Biochemist: The surface this nanobody covers lies on the FZ domain of human Frizzled-4, across helices and their neighbouring loops.

The target sequence is: EEERRCDPIRISMCQNLGYNVTKMPNLVGHELQTDAELQLTTFTPLIQYGCSSQLQFFLCSVYVPMCTEKINIPIGPCGGMCLSVKRRCEPVLKEFGFAWPESLNCSKFPPQNDHNHMCMEG

The starting binder is: EVQLVESGGGLVQPGRSLTLSCAASGFTFSKYAMGWYRQAPGKQRELVAAIGKRLIYYADSVKGRFTISRDNAKNSIYLQMNSLRPEDTALYYCAATRWELFDIEQYWGQGTQVTVSS

Computed backbone of the complex, before any changes:
Amino acid sequence: EEERRCDPIRISMCQNLGYNVTKMPNLVGHELQTDAELQLTTFTPLIQYGCSSQLQFFLCSVYVPMCTEKINIPIGPCGGMCLSVKRRCEPVLKEFGFAWPESLNCSKFPPQNDHNHMCMEG
Amino acid sequence: EVQLVESGGGLVQPGRSLTLSCAASGFTFSKYAMGWYRQAPGKQRELVAAIGKRLIYYADSVKGRFTISRDNAKNSIYLQMNSLRPEDTALYYCAATRWELFDIEQYWGQGTQVTVSS
Repeated sequence: EEERRCDPIRISMCQNLGYNVTKMPNLVGHELQTDAELQLTTFTPLIQYGCSSQLQFFLCSVYVPMCTEKINIPIGPCGGMCLSVKRRCEPVLKEFGFAWPESLNCSKFPPQNDHNHMCMEG
Repeated sequence: EVQLVESGGGLVQPGRSLTLSCAASGFTFSKYAMGWYRQAPGKQRELVAAIGKRLIYYADSVKGRFTISRDNAKNSIYLQMNSLRPEDTALYYCAATRWELFDIEQYWGQGTQVTVSS
């Protein structure tokens, strides 16, 4: 079977978020959507708590980054969206007893309008 | 070795109550957020309730009817389910989650079946 450049998003929580295709490896290094889904599932309590309306989109943009015919690399979140989500959600993680994961360190993500690195703001 | 063992499931009539228990071993229980999830046939697994260091969460569908509690001395969590409805029928799972700086850990139990039917 001829492999497409982009793959359909198979992770249910990441469907209907404004884009429907992705390409592995994702921004945390998973080669398979099944591995991405396992780690995404750990965030379900934070998502359902609702600390930020952008949290689910942000996480999906990291774990199943957007694939587009216009850009040859996967497109993830902008640093500004990461900071906005972290400001609202890090206190909730601390109330659960935990720290913001290094895999989601906002300094990893490009600023908005970086013409060398496109990113999503939500 | 990590183990999470659920118990307390069964067949009950609508309007009745059940208490689910989950006994944990093989990890430092107090360092984990604990949760109850459920999965009905043909549906996605959903979070029902979660309990962390200083935070308790309930899904809207169970607020006011279900109560999660935690006993760190017994390494156990509980789910008191009152006013049970047929739509609460599902396999109920206990899960332990920890978000660390360099590692994210989650462990699951095998599930205990709750069936609400006349």

How do they meet?

Structural biologist: All structures and outcomes here are computed predictions, not measurements, and real binding may differ. The binder's CDR3 covers a hydrophobic patch around target F43, L93 and F98. CDR2 lies along target E95 and F96, and the framework meets target T44, P45 and Q48. Each trial edits the best design so far, the template.

Biochemist: Will R98E/W99F let the binder engage the target more strongly?

Structural biologist: No, far less strongly, the prediction says. Binder R98 rests on target F98, while W99 spans target T42, F43, P45, L93 and F98. The variant has no reliable pose, so I can't separate the charge reversal from the smaller ring.

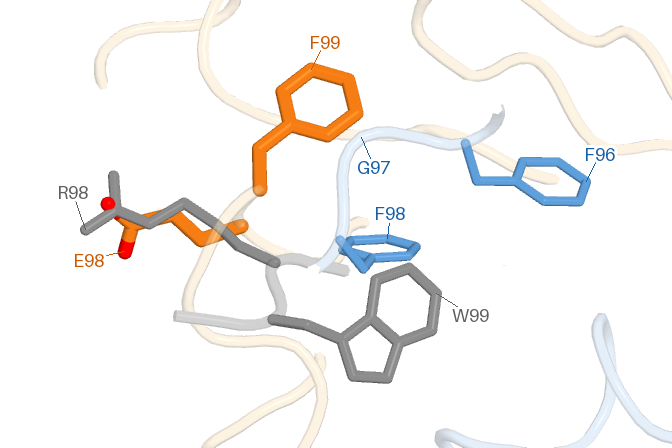
W99F/R98E near target F96, G97 and F98, with old side chains gray, new ones orange and target residues blue. Throughout, dashed lines are the polar contacts of just the one model drawn; the discussion ignores those that don't recur across predictions.

Biochemist: What does R98Y/W99N/L101V/I104F do to affinity?

Structural biologist: It is predicted to raise it, and this becomes the template. Binder N99 keeps only target F98, which Y98 just grazes, and V101 retains the backbone hydrogen bond to target E102. But binder F104 reaches target L93 and F98, which isoleucine misses. Its ring plausibly takes over the patch that tryptophan vacates, though no edit is isolated.

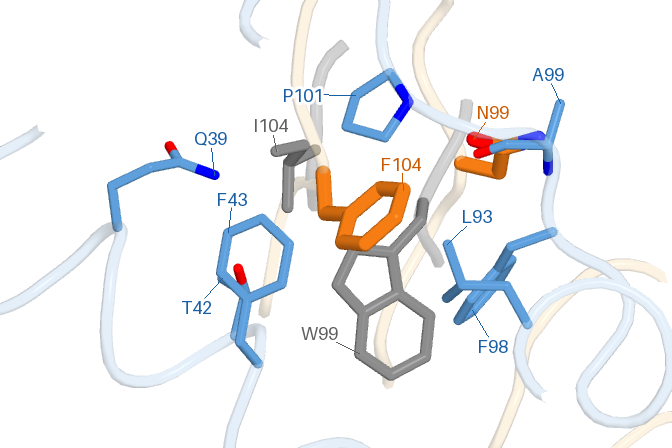
I104F/W99N with target F43, L93 and F98.

Biochemist: Would the G52L/F102H variant be a stronger or a weaker candidate?

Structural biologist: Far weaker, by prediction, with no dependable placement. Binder G52 skims target E95 and F96, where leucine may not fit. Histidine could also disturb binder F102's packing against target E102 and S103.

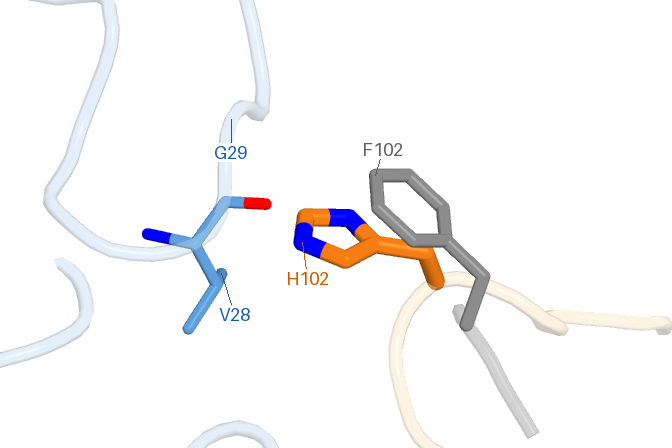
F102H with target V28 and G29.

Biochemist: Will Y57E/T97L/F102V/F104W give a tighter hold?

Structural biologist: No, a much looser one is expected. In the template, binder Y57 lies against target Q48 and Y49, T97 against target F98, and F102 against target E102, while F104 fills the hydrophobic patch. All change together, and the uncertain pose identifies no culprit.

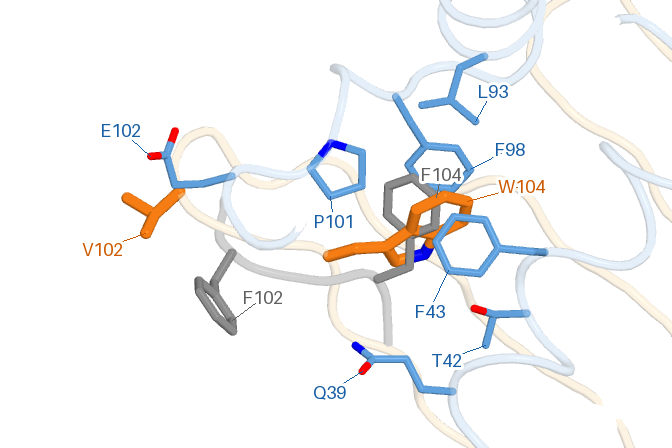
F104W/F102V with target F43, F98 and E102.

Biochemist: How does A33M/G52L affect affinity?

Structural biologist: It sharply reduces predicted affinity. Binder A33 touches target F98, and G52 sits close to target F96. Enlarging both may crowd the interface, but there is no trustworthy pose to confirm it.

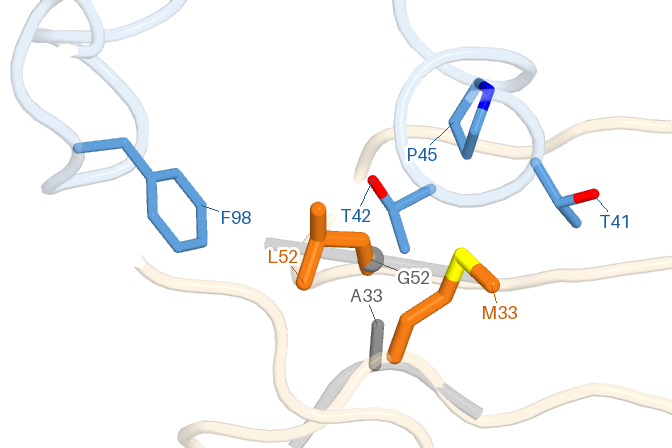
A33M/G52L with target T42, P45 and F98.

Biochemist: Is G52V/K53H/R54K/F104W a stronger or a weaker prospect?

Structural biologist: Much weaker, as modelled, and its placement is unresolved. Binder K53 and R54 form backbone hydrogen bonds with target E95, and R54 adds a salt bridge to it. Lysine keeps that positive charge, but branched valine may distort the loop, and tryptophan may overfill F104's site.

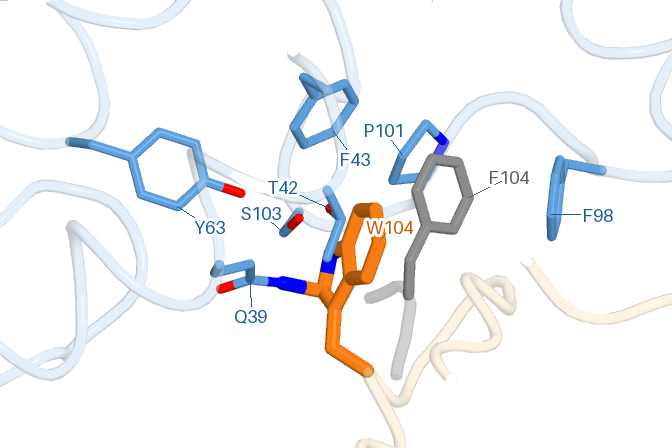
F104W with target T42, F43 and F98.

Biochemist: Will A50Y/D103N strengthen the engagement?

Structural biologist: Yes, slightly, in the prediction, and both edits enter the template. Binder A50 hardly reaches target P45 and F96, whereas tyrosine packs against both. Binder N103 keeps aspartate's contacts with target Q39 and S103, and binder W108 gains target T41. The added packing is the likelier benefit.

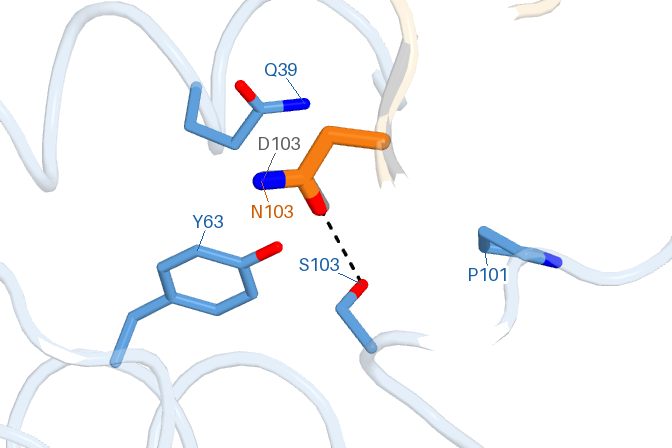
D103N with target Q39 and S103.

Biochemist: What happens to affinity with K53E/R54K/Y57V/F104D?

Structural biologist: It is computed to fall steeply, leaving no credible pose. Aspartate puts a charge where binder F104 meets target F43, L93 and F98, and burying charge is costly. Binder E53 might also repel target E95, and valine removes the ring lying against target Y49.

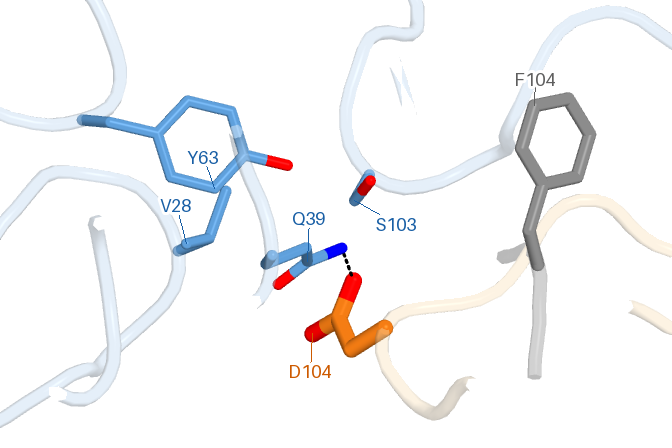
F104D with target Q39, Y63 and S103.

Biochemist: Would A33M/G52L be stronger or weaker on the current template?

Structural biologist: Far weaker again, the prediction suggests, with no settled pose. Having tyrosine at binder position 50 doesn't rescue the pair, so crowding near target F96 and F98 remains a reasonable guess.

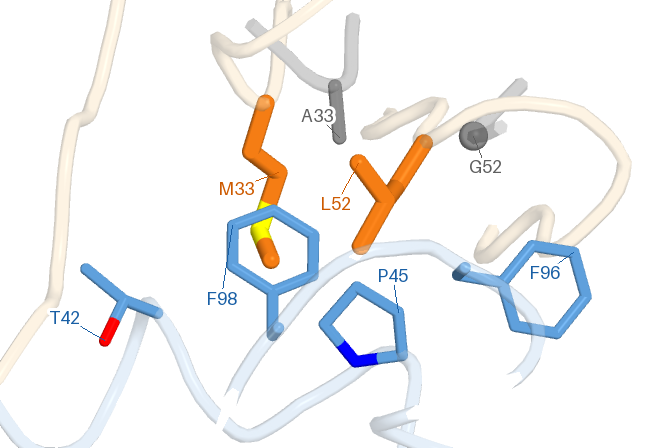
A33M/G52L with target P45, F96 and F98.

Biochemist: Will R54H/L55I make the binder hold more firmly?

Structural biologist: No, far less firmly, as computed. Histidine is mostly neutral and would probably lose binder R54's salt bridge to target E95. Isoleucine branches nearer the backbone than binder L55, which nestles against target Y49, E95 and F96. Either could matter, but the new contacts are too uncertain to read.

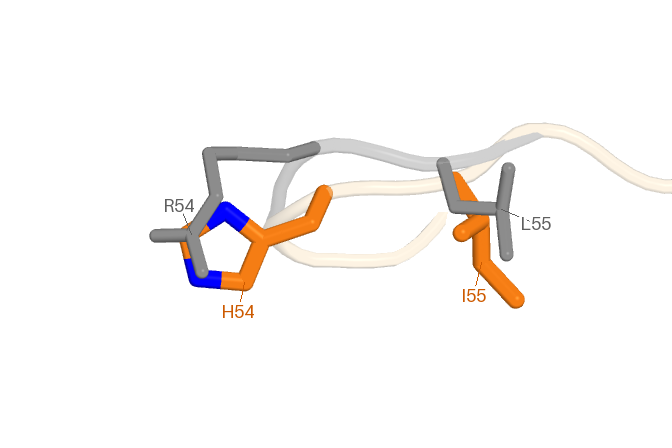
L55I/R54H, with no target residue drawn.

Biochemist: What does Y50A/F102R do to affinity?

Structural biologist: It reduces it in the model. Alanine gives up the tyrosine's packing on target P45 and only brushes target F96. Binder R102 gains a salt bridge to target E102, but loses the ring's packing and approaches the like charge of target K108. A new salt bridge needn't repay lost packing.

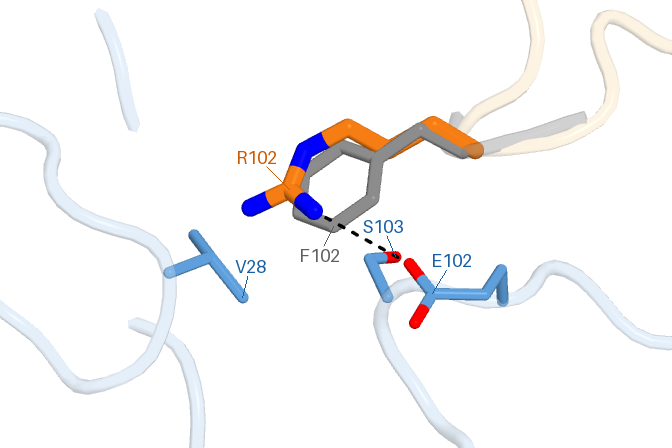
F102R with target V28, E102 and S103.

Biochemist: Would N103D/F104I make a stronger or a weaker candidate?

Structural biologist: Weaker, by prediction. Binder I104 still meets target T42 and F43 but loses target L93, F98 and P101, while binder D103 adds a hydrogen bond to target Q39. I suspect the patch is left underfilled, with only asparagine at binder position 99 to help.

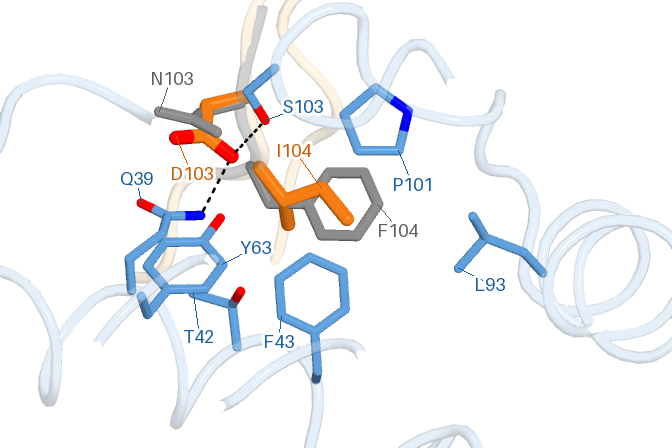
F104I/N103D with target Q39, F43 and L93.

Biochemist: Will A33L/Y50A/N103D engage the target more strongly?

Structural biologist: Yes, a little more, as predicted, and it becomes the template. Binder L33 keeps target F98 and adds target P45 and F96, the surface Y50 gives up. Binder D103 stays against target Q39 without the bond to target S103. The reversions leave A33L as the only difference from the template before A50Y/D103N, so leucine earns the credit.

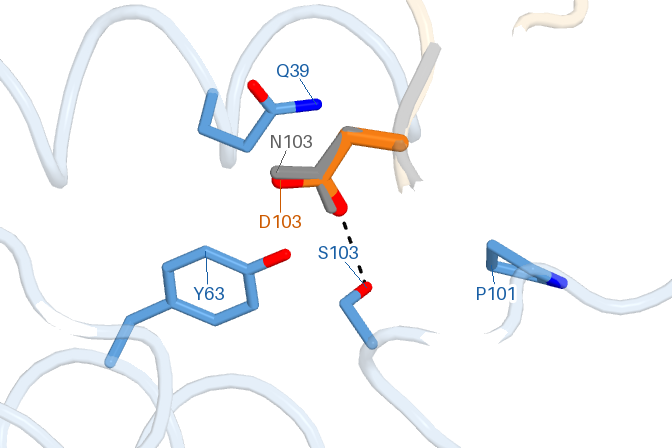
N103D with target Q39 and S103.

Biochemist: How does affinity respond to V101R/F102R/F104L?

Structural biologist: It is expected to drop. Binder R101 preserves the backbone bond to target E102, but R102 loses the packing and hydrogen bonds at target E102 and S103. Binder L104 keeps target T42 and F98 while losing target F43, L93 and P101. Both losses probably contribute.

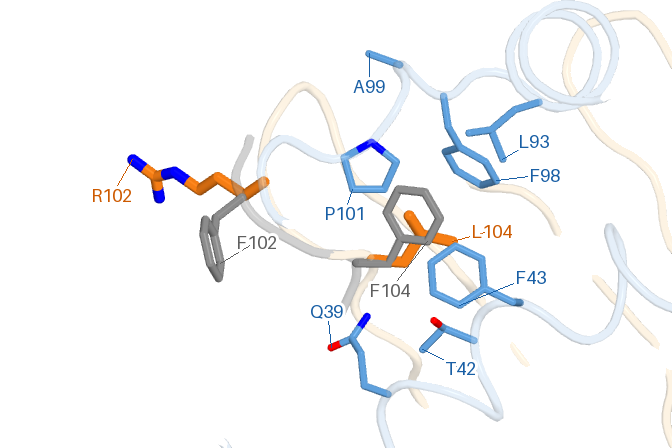
F104L/F102R with target T42, F98 and P101.

Biochemist: Is the G52M/K53I/R54N/N99M variant stronger or weaker?

Structural biologist: Much weaker in the prediction, with no convincing arrangement. Asparagine cannot reproduce binder R54's salt bridge to target E95, and binder position 52 again gains bulk. Those changes obscure whatever K53I does beside target G97, or N99M beside target F98.

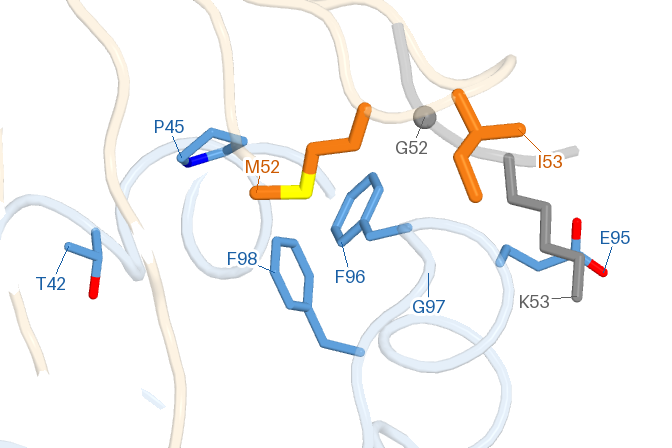
K53I/G52M with target E95, F96 and G97.

Biochemist: Will Y57H/Y98M/F102M/Q106D tighten binding?

Structural biologist: No, modelled binding is far weaker. The binder exchanges aromatic side chains near target Y49, F98 and E102, and gains a charge where Q106 meets target T42. Without a reliable pose, contacts can't tell us which matters.

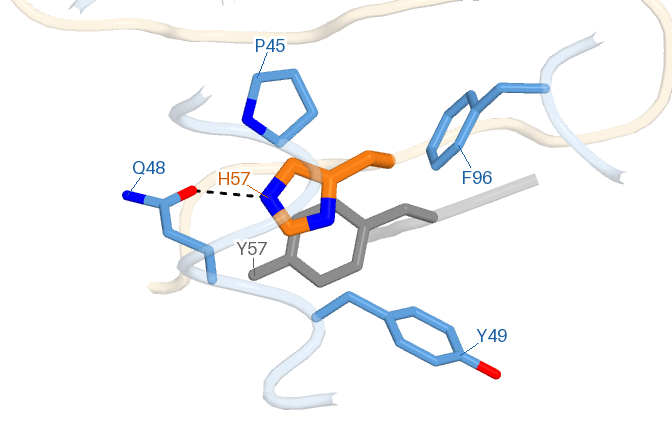
Y57H with target Q48 and Y49.

Biochemist: What does A50N/N99V do to affinity?

Structural biologist: It greatly lowers computed affinity, and the pose is doubtful. Binder A50 lies near nonpolar target P45 and F96, perhaps a poor home for an amide. Valine replaces binder N99 against target F98, where its branching might reshape the loop.

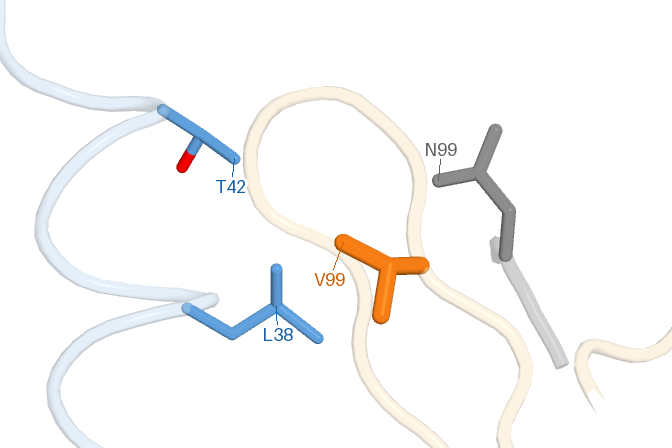
N99V with target L38 and T42.

Biochemist: Would N99F/F104N be a stronger or a weaker candidate?

Structural biologist: Stronger, the prediction indicates, and it becomes the template. Binder F99 extends from target F98 to target T42, F43 and L93. Binder N104 withdraws from the hydrophobic patch, keeps the backbone bond to target Q39 and hydrogen-bonds to target T42. The ring appears to change places, leaving a polar residue at the polar edge. This also suggests that phenylalanine is not inherently the trouble in R98E/W99F.

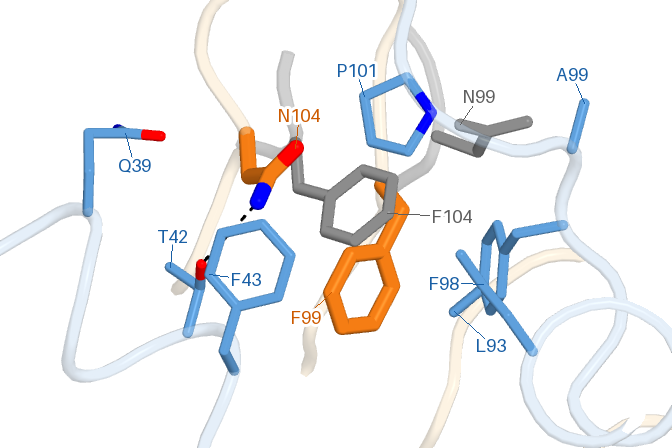
F104N/N99F with target T42, F43, L93 and F98.

Biochemist: Will T97D/V101L let the binder engage more strongly?

Structural biologist: No, far less strongly, as modelled, with no clear placement. Binder T97 rests on target T42, and V101 bonds through its backbone to target E102 and S103. The starting binder accommodates L101, so the charge at position 97 is my main suspect.

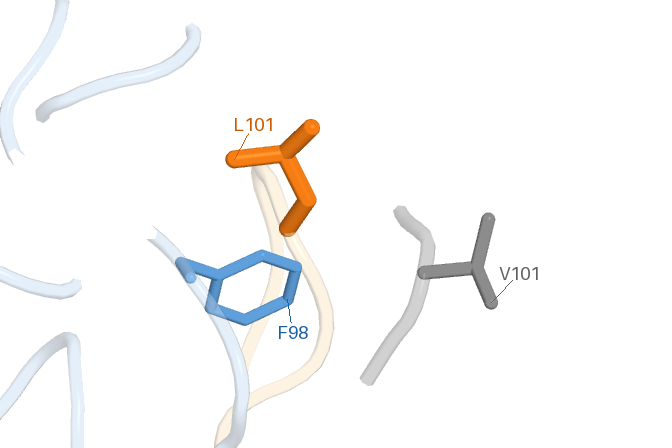
V101L with target F98.

Biochemist: Which design is best overall?

Structural biologist: The one carrying A33L/R98Y/W99F/L101V/I104N relative to the start. It is predicted to bind far better, with a confidently modelled interface.

Its sequence is: EVQLVESGGGLVQPGRSLTLSCAASGFTFSKYLMGWYRQAPGKQRELVAAIGKRLIYYADSVKGRFTISRDNAKNSIYLQMNSLRPEDTALYYCAATYFEVFDNEQYWGQGTQVTVSS

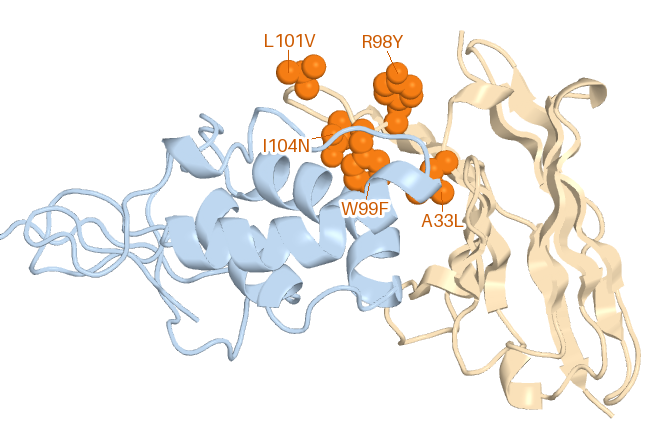
The whole final complex, target pale blue and binder pale orange, with side chains that differ from the start as orange spheres.

Biochemist: So what does this target want from a binder?

Structural biologist: The predictions favor an aromatic ring on target F43, L93 and F98, supplied from binder position 99 or 104, and best here as F99 paired with polar N104. They also favor hydrophobic packing on target P45 and F96, which binder L33 provides.

Around that core, they favor keeping binder R54 for its salt bridge to target E95, binder L55 and Y57 against target Y49, and binder V101 and F102 along target E102 and S103. They argue against bulk at binder position 52, arginine at 102, acidic residues at 97, 98 or 104, and shrinking F104 with no ring to replace it. Those warnings all come from combined edits, so each remains an inference.